# Nanobody design against a phage SGNH hydrolase domain protein

The target is an SGNH hydrolase domain-containing protein from an uncultured Caudovirales phage: MLECLIVGDSIAVGTSNVKMECESYAKSGINSSNWNKKYKDVNLKSEVVIISLGSNDYKGIDTEKEIKLLRNKVKASRVYWILPAIKPHVQDIVKKVAEENGDIILPITRLQKDGIHPSWAGYKELAEKAK

The starting nanobody, numbered sequentially like the target: EVQLVESGGGLVQPGGSLRLSCAASGRTSRGFMMGWFRQAPGQEREFVALIFLGNGRTDYSDSAKGRFTISRDNAKNTVYLQMNSLKPEDTGVYFCAAKELDEGVRVYWGQGTQVTVSS

Structure prediction before any mutation:
Amino acid sequence: MLECLIVGDSIAVGTSNVKMECESYAKSGINSSNWNKKYKDVNLKSEVVIISLGSNDYKGIDTEKEIKLLRNKVKASRVYWILPAIKPHVQDIVKKVAEENGDIILPITRLQKDGIHPSWAGYKELAEKAK
Amino acid sequence: EVQLVESGGGLVQPGGSLRLSCAASGRTSRGFMMGWFRQAPGQEREFVALIFLGNGRTDYSDSAKGRFTISRDNAKNTVYLQMNSLKPEDTGVYFCAAKELDEGVRVYWGQGTQVTVSS
């Protein structure tokens, strides 16, 4: 039944508002550690899972540990990671975890002026590519 | 919980028009969006149009732009899809969907209404 699931932070929220067929576990401003705490008991089973986390991670967070914890709970045919537009160390971690699991990286190609969040067209592009 | 009932589907000739309705019962609010998807035989369900119930903002697929218009009547808890200049490739089952914005977990789906555009 569940066709699509979006998880993560404000970018996941924005993507969910364009890809409305996806159910979501997302909260604006959330870092990867707090995401895992807030959603520790949810079922991450879906045909497609789309993940956006890491943009809000600060130096004290072990991003790799946190996103691996999440990824290990995912049961999906296809997994997409939205690559954060900021924090090169986080970008490298997301790429590494995606590669280790055979997942697909979706870069954000159209950004708002803040350099962090996709524009409306950017959200539409993410929604269209995450088939 | 939200229940959605579509109506207005049917058989039309190419170039014709149809107006689909989706009546929502249960709790919907300004924090919801509603939309239309369609599915042709043997194809995946595809996005057609959406509308934000709070501010009326809309979005359309490329195939719908310029031909289809989504609108709302919040007093009736109803969303409409006006479909003009219909083509055979618009044929399919049209589903209404609703989701709470931002922190919405669930997507609610209607049963679907058949639209057939025969050449």
């Amino acid at each position: 039944m569940l066709e699509c699931l979006i998880v993560g932070d404000s970018i996941a929220v924005g993507t969910s508002n364009v890809k409305m067929e996806c159910e979501s576990y997302a909260k604006s401003g959330i870092n990867s550690s707090n995401w895992n705490k807030k959603y520790k008991d949810v079922n991450l089973k879906s045909e497609v899972v789309i993940i956006s986390l890491g943009s809000n991670d600060y130096k004290g967070i072990d991003t790799e540990k946190e996103i691996k914890l999440l990824r290990n709970k995912v049961k999906a045919s296809r997994v997409y990671w939205i690559l954060p537009a900021i924090k090169p160390h986080v970008q490298d971690i997301v790429k590494k975890v995606a590669e280790e699991n055979g997942d697909i990286i979706l870069p954000i190609t159209r950004l708002q002026k803040d350099g962090i969040h996709p524009s409306w067209a950017g959200y539409k592009e993410l929604a269209e590519k995450a088939k | 919980e939200v229940q959605l009932v579509e109506s207005g589907g049917g058989l039309v000739q190419p170039g014709g028009s149809l107006r689909l309705s989706c009546a929502a019962s249960g709790r919907t609010s300004r924090g919801f969006m509603m939309g239309w998807f369609r599915q042709a035989p043997g194809q995946e369900r595809e996005f057609v149009a959406l509308i934000f119930l709070g501010n009326g903002r809309t979005d359309y697929s490329d195939s719908a732009k310029g031909r289809f218009t989504i609108s709302r009547d919040n007093a009736k808890n109803t969303v409409y899809l006006q479909m003009n200049s219909l083509k055979p490739e618009d044929t399919g089952v049209y589903f209404c969907a609703a989701k709470e914005l931002d922190e919405g977990v669930r997507v609610y789906w209607g049963q679907g209404t058949q639209v057939t555009v025969s050449s």

All structures and outcomes here come from computation, not from measurement.

## A97V + V107I

Q: What happens when two CDR3 side chains grow slightly?

A: The modelled interaction gets much weaker. Val97 presses against target Met20, which alanine only grazed. Ile107 adds contact with target Cys22 but loses valine's backbone hydrogen bond to Glu23, so the extra bulk may disturb the loop's alignment.

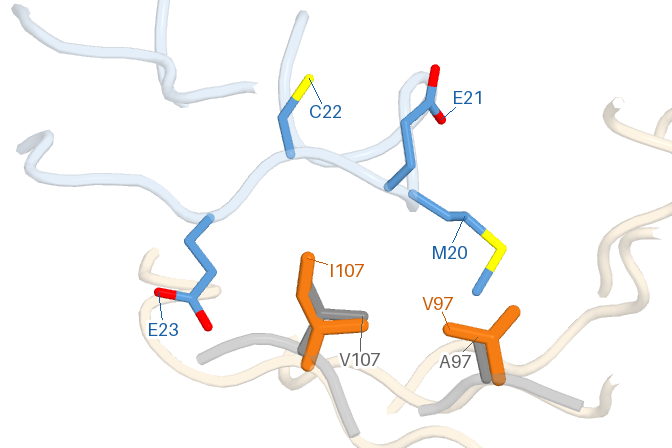
V107I and A97V beside target Met20 to Glu23, with old side chains gray, new ones orange and target residues blue. Only one of the repeated predictions is pictured each time, with dashes for its possible hydrogen bonds; the description keeps to bonds found in a majority of the models.

## G35R + R57S + V107T

Q: How does the binder fare with a polar replacement in each CDR?

A: It is far inferior by the score, with no reliable pose. In the parent sequence, Gly35 lies near target Met20, Arg57 rests against Trp120, and Val107 touches Glu21 and Glu23. Arginine may not fit where glycine sat, though any of the three could be responsible.

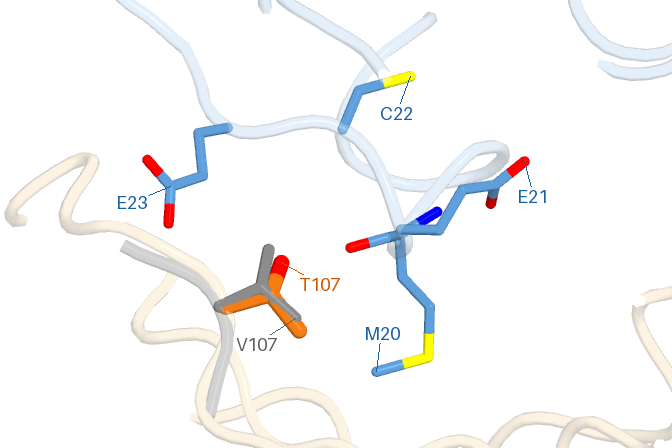
V107T laid onto the earlier pose, near target Met20 to Glu23.

## M33A + M34R + G54E

Q: What follows from replacing both CDR1 methionines and adding an acid to CDR2?

A: The variant is predicted to boost binding and becomes the parent sequence. Ala33 gives up methionine's packing against target Asn17 and Met20, Arg34 only brushes Met20, and Glu54 has no steady partner. Binder Leu50 gains contact with target Val18, while hydrogen bonds from binder Lys99 to Met20 and Val107 to Glu23 disappear. These contacts do not readily explain the gain.

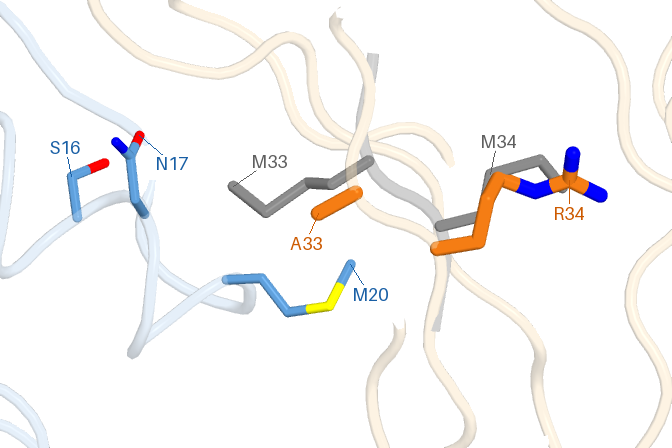
M33A and M34R with target Ser16, Asn17 and Met20.

## A33Q + E103L

Q: How do glutamine in CDR1 and leucine in CDR3 compare with the parent sequence?

A: The modelled interaction gets stronger, and both are carried forward. Gln33 hydrogen-bonds to the backbone of target Asn17 and lies against Asn17 and Met20. Leu103 trades glutamate's salt bridge with target Lys27 for contact with Tyr25 and Tyr39, whose rings suit a nonpolar partner. Binder Asp59 also gains a hydrogen bond to target Trp120, while binder residues 101 and 102 lose contacts with Asn17. Either replacement could account for the improvement.

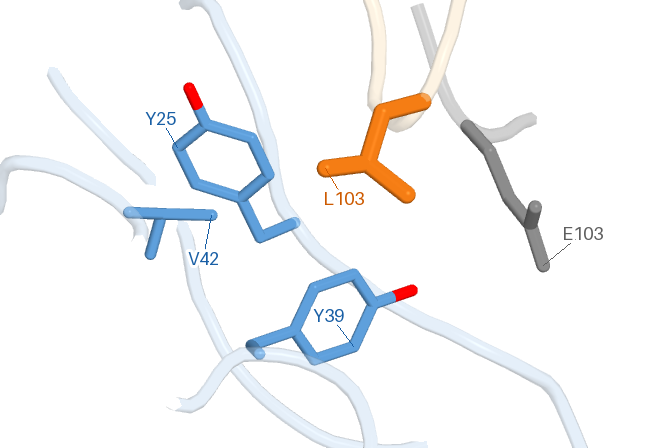
E103L with target Tyr25, Tyr39 and Val42, the old binder laid onto the new pose.

## R34M + D102G + L103V

Q: What if methionine returns to CDR1 while two CDR3 residues shrink?

A: This is expected to reduce affinity sharply. Val103 appears too short to reach the target tyrosines that leucine touched. Met34 and Gly102 make only glancing contacts, though glycine may loosen the loop. Elsewhere, binder Asp59 and Tyr60 lose hydrogen bonds to target Trp120 and Lys124.

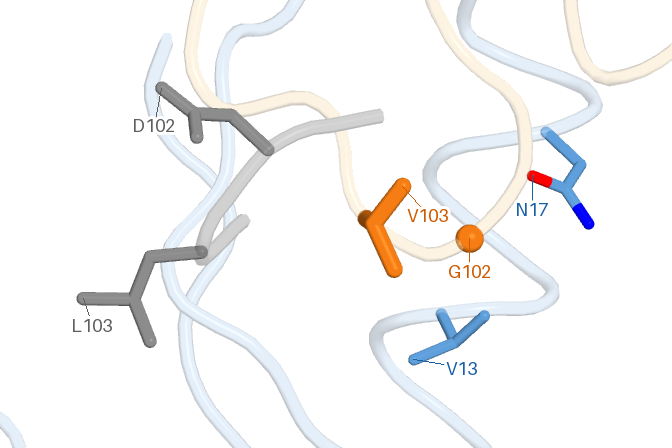
L103V and D102G with target Val13 and Asn17, the old binder laid onto the new pose.

## G31V + R57I + L101Q

Q: What comes of these three replacements, one per CDR?

A: The variant is superior by the score and becomes the parent sequence. None of the new residues touches the target steadily, and Ile57 gives up arginine's contact with target Trp120. Binder Leu103 loses target Tyr25 but keeps Tyr39, and binder Gln33 and Leu50 also lose some packing. The contacts leave the gain unexplained.

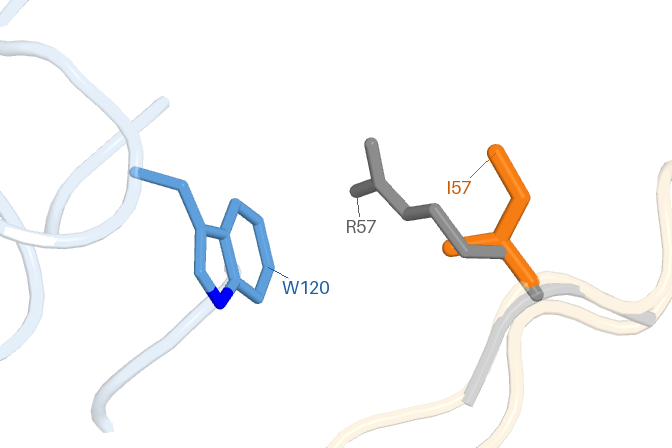
R57I beside target Trp120.

## Q33D + A98G + R106F

Q: How does an acid in CDR1 fare alongside glycine and phenylalanine in CDR3?

A: Predicted binding is greatly diminished, and no dependable pose emerges. Aspartate is shorter than Gln33 and lacks its amide for donating a hydrogen bond to the target Asn17 backbone. Phenylalanine cannot keep the salt bridge that Arg106 now makes with target Glu23. Gly98 may also make CDR3 more flexible.

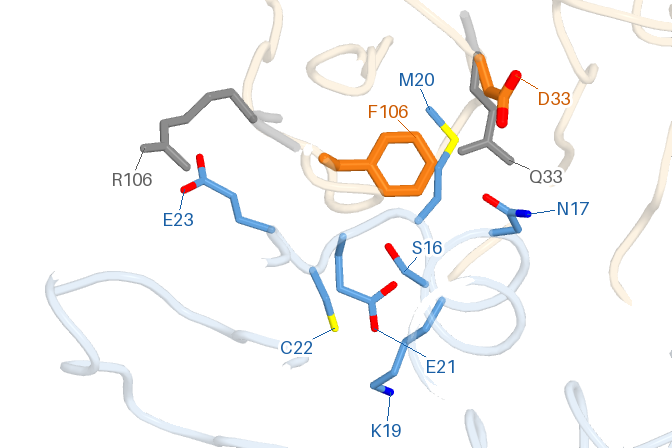
Q33D and R106F laid onto the earlier pose, near target Asn17, Met20 and Glu23.

## Q33N + K99R + L103A

Q: What about two chemically conservative replacements and an alanine in CDR3?

A: The modelled interaction gets far weaker. Asn33 keeps glutamine's contacts, but Ala103 loses target Tyr39. Lys99 bonded to target Ser16 and the backbone of Ser16, Lys19 and Cys22. The broader arginine drops Lys19 and adds Met20 and Ser24. Binder Val105 loses its backbone pairing with target Ser24, and binder Arg45 its salt bridge with Glu3, suggesting a shifted fit.

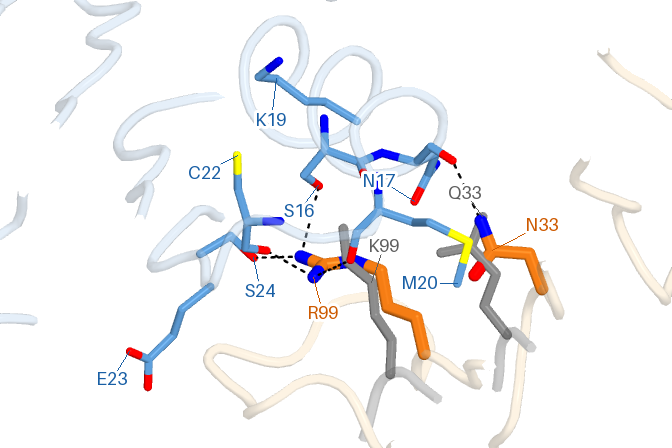
K99R and Q33N with target Ser16, Asn17 and neighbors through Ser24.

## G35Y + F52R + L103Y

Q: What is the effect of two tyrosines and a CDR2 arginine?

A: The variant is far inferior by the score and has no trustworthy pose. Tyr35 puts a ring where glycine sat near target Met20, which may cause crowding. Arg52 replaces a ring resting on target Asn17, and Tyr103 replaces the leucine against Tyr39. Their effects cannot be separated here.

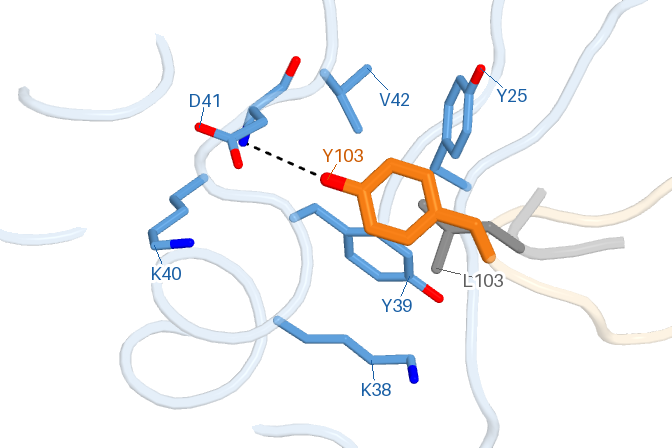
L103Y with target Tyr25 and Lys38 to Val42.

## K99V + L103M

Q: How do valine and methionine fare in CDR3?

A: They are expected to reduce affinity greatly, and the model cannot place the binder with confidence. Methionine keeps position 103 nonpolar, but valine cannot make any of Lys99's side-chain hydrogen bonds around target Ser16. That loss is the likelier cause.

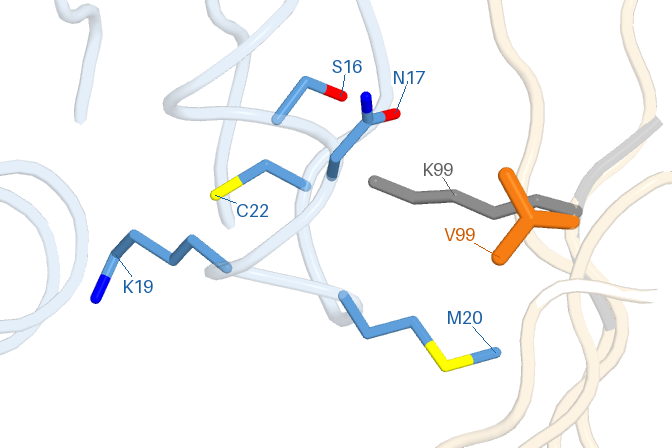
K99V laid onto the earlier pose, near target Ser16, Lys19, Met20 and Cys22.

## G35I + L103M + V107G

Q: What if CDR1 loses a glycine and CDR3 gains one, along with a methionine?

A: The modelled interaction gets much weaker, with no settled pose. Ile35 adds bulk near target Met20, and Met103 replaces the leucine touching Tyr39. Gly107 removes valine's side-chain contact with target Glu23 and may loosen the backbone that bonds to it.

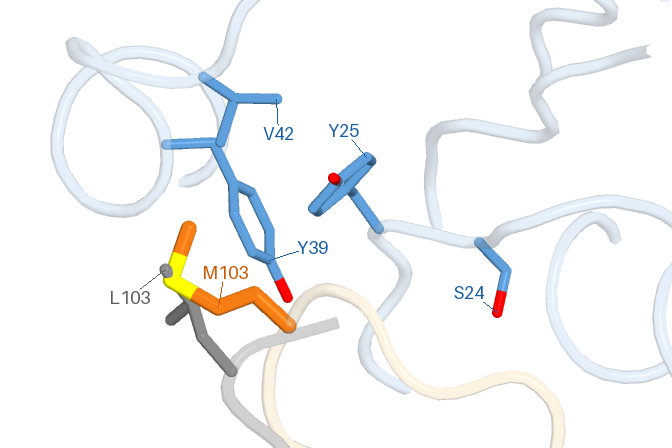
L103M with target Ser24, Tyr25, Tyr39 and Val42.

## F52S + G104R + R106I

Q: What happens when CDR3's arginine moves two places and CDR2 loses a ring?

A: The variant is predicted to diminish binding substantially. Arg104 takes over the salt bridge with target Glu23 and touches Tyr25, while Ile106 only skims Glu23. Ser52 loses phenylalanine's contact with target Asn17. Keeping the charge pair is apparently not enough to offset the other changes.

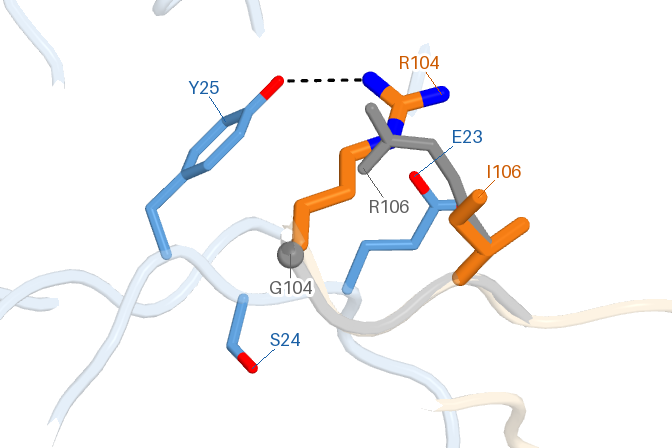
G104R and R106I with target Glu23, Ser24 and Tyr25.

## G35M + L50E

Q: How does the binder respond to methionine in CDR1 and glutamate in CDR2?

A: It is far inferior by the score, and its placement becomes uncertain. Both original residues lie near target Met20, with Leu50 also brushing Asn17 and Val18. Added bulk or a partly buried charge could suit this largely nonpolar spot poorly.

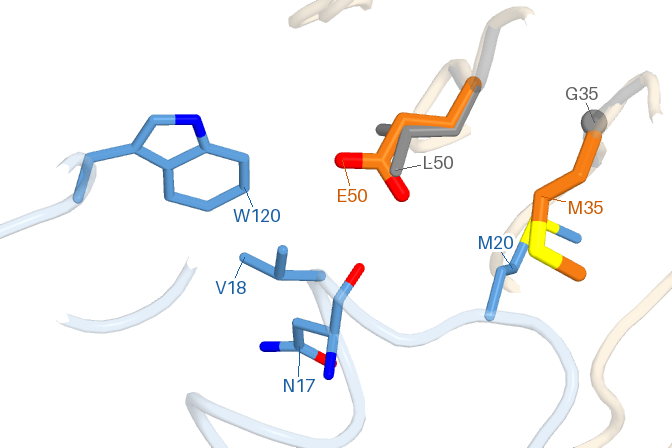
L50E and G35M laid onto the earlier pose, near target Asn17, Val18, Met20 and Trp120.

## G35R + D59H + K99R

Q: What do two arginines and a histidine do across the CDRs?

A: Expected affinity falls steeply, and no reliable pose remains. His59 removes the negative charge that paired with target Lys124, while both arginines add bulk near target Met20. An earlier variant with K99R still had a pose, which casts some suspicion on the other two replacements.

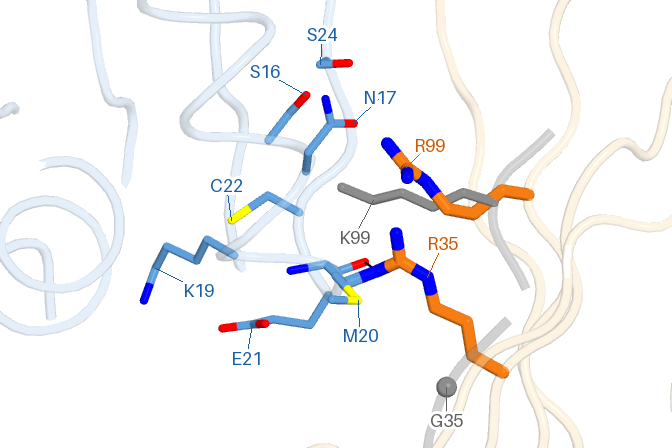
K99R and G35R with target Ser16, Met20 and their neighbors.

## F52Y + D59R + A98L

Q: What follows from a charge reversal and an added hydroxyl in CDR2, plus leucine in CDR3?

A: The modelled interaction gets weaker. Arg59 still touches target Trp120 but loses aspartate's hydrogen bond to it and the salt bridge with Lys124, which it may repel. Binder Tyr60 also loses its bond to Lys124. Tyr52 no longer holds against target Asn17, and Leu98, like alanine, only grazes Met20.

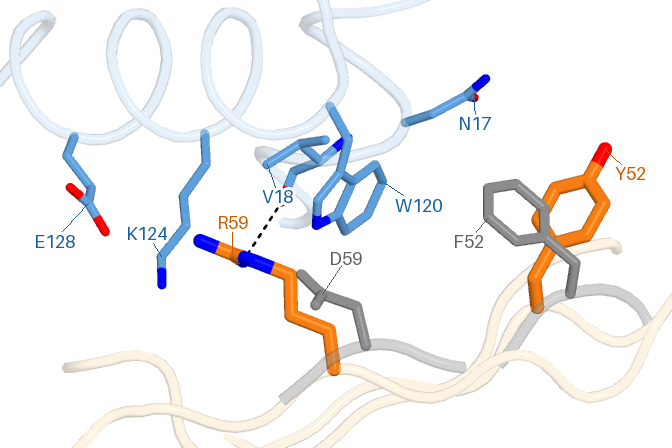
D59R and F52Y with target Asn17, Trp120, Lys124 and their neighbors.

## S29L + T58S + E100Q

Q: How does this set, spanning all three CDRs, compare?

A: Predicted binding is essentially unchanged, so the parent sequence stays. None of these positions has a steady target contact before or after, which probably explains the tolerance. Binder Leu50 regains contact with target Met20 without evident benefit.

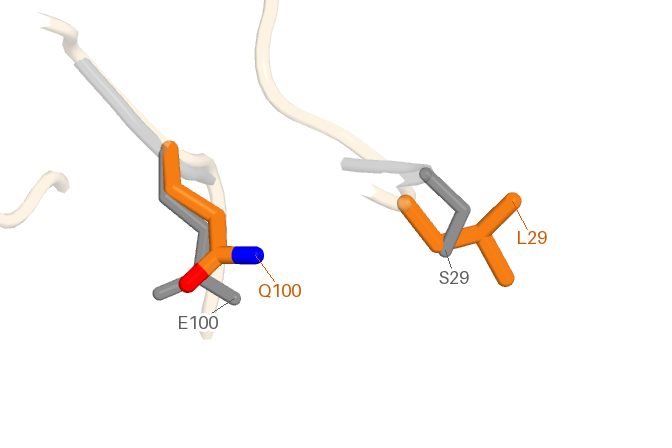
S29L and E100Q, with no target residue close enough to draw.

## D59E + G104S + R106N

Q: What about a longer acid in CDR2 and two neutral polar residues in CDR3?

A: The variant is far inferior by the score, without a dependable pose. Glu59 keeps its charge, but its extra length may spoil the fit to target Trp120 and Lys124. Asn106 cannot form the salt bridge with target Glu23, and Ser104 may restrict the loop beside Ser24 and Tyr25.

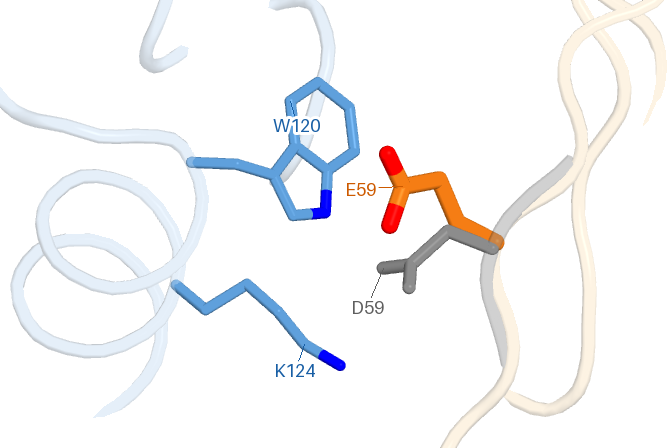
D59E laid onto the earlier pose, beside target Trp120 and Lys124.

## R34M + L103Y

Q: What happens with methionine back in CDR1 and tyrosine in CDR3?

A: The modelled interaction stays about level, and the parent sequence is kept. Met34, like arginine, only brushes target Met20. Tyr103 touches target Tyr25, Tyr39 and Val42 and hydrogen-bonds to the Lys38 backbone, yet the pair brings no net gain. This tolerance suggests that the earlier losses involving R34M or L103Y came mainly from the accompanying replacements.

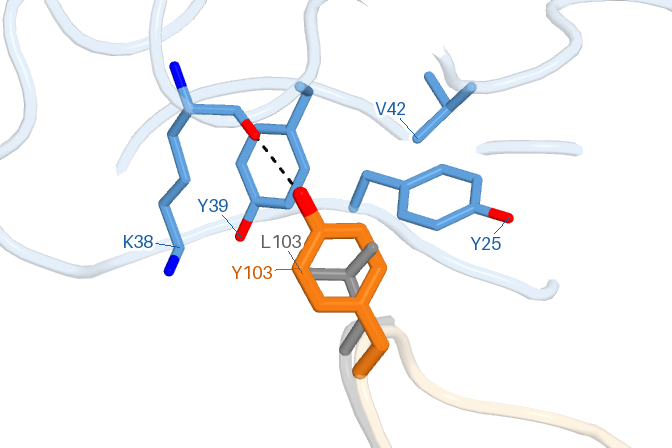
L103Y with target Tyr25, Lys38, Tyr39 and Val42.

## The final design

The best design carries G31V + M33Q + M34R + G54E + R57I + L101Q + E103L. It is far superior to the start by the score, and its interface is predicted with confidence.

Final sequence: EVQLVESGGGLVQPGGSLRLSCAASGRTSRVFQRGWFRQAPGQEREFVALIFLENGITDYSDSAKGRFTISRDNAKNTVYLQMNSLKPEDTGVYFCAAKEQDLGVRVYWGQGTQVTVSS

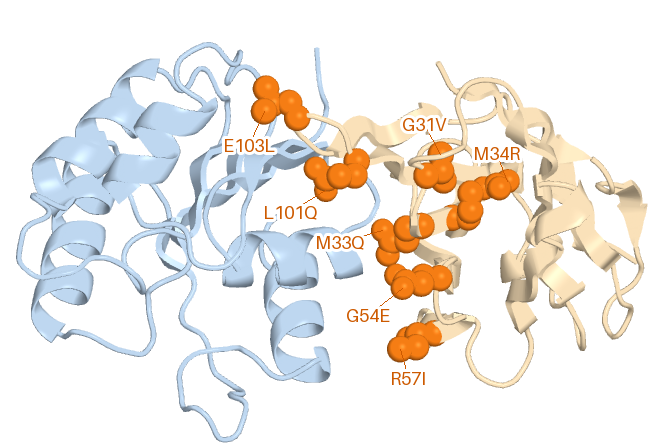
The final complex, with the target pale blue, the binder pale orange and side chains that differ from the start as orange spheres.

## What this target wants

Every variant combined replacements, so preferences at single positions are inferences.

Around target Ser16 to Cys22, the predictions favor hydrogen-bond donors that reach the backbone, supplied by binder Lys99 and Gln33. Binder Phe37 and Phe52 add rings against target Met20 and Asn17. Along the target strand, they favor backbone bonds from binder Val105 and Val107 to Ser24 and Glu23, with Arg106 pairing with Glu23.

At binder position 103, they favor a side chain large enough to reach target Tyr39, such as leucine or tyrosine. Binder Asp59 suits target Trp120 and Lys124, while framework Arg45 and Trp109 meet target Glu3 and Glu21.

The predictions argue against enlarging binder Gly35, since every such variant lost its pose. They also disfavor replacing Asp59, Lys99, Phe52, Arg106 or Val107, and shortening residue 103. Extra contacts alone do not ensure a stronger modelled interaction.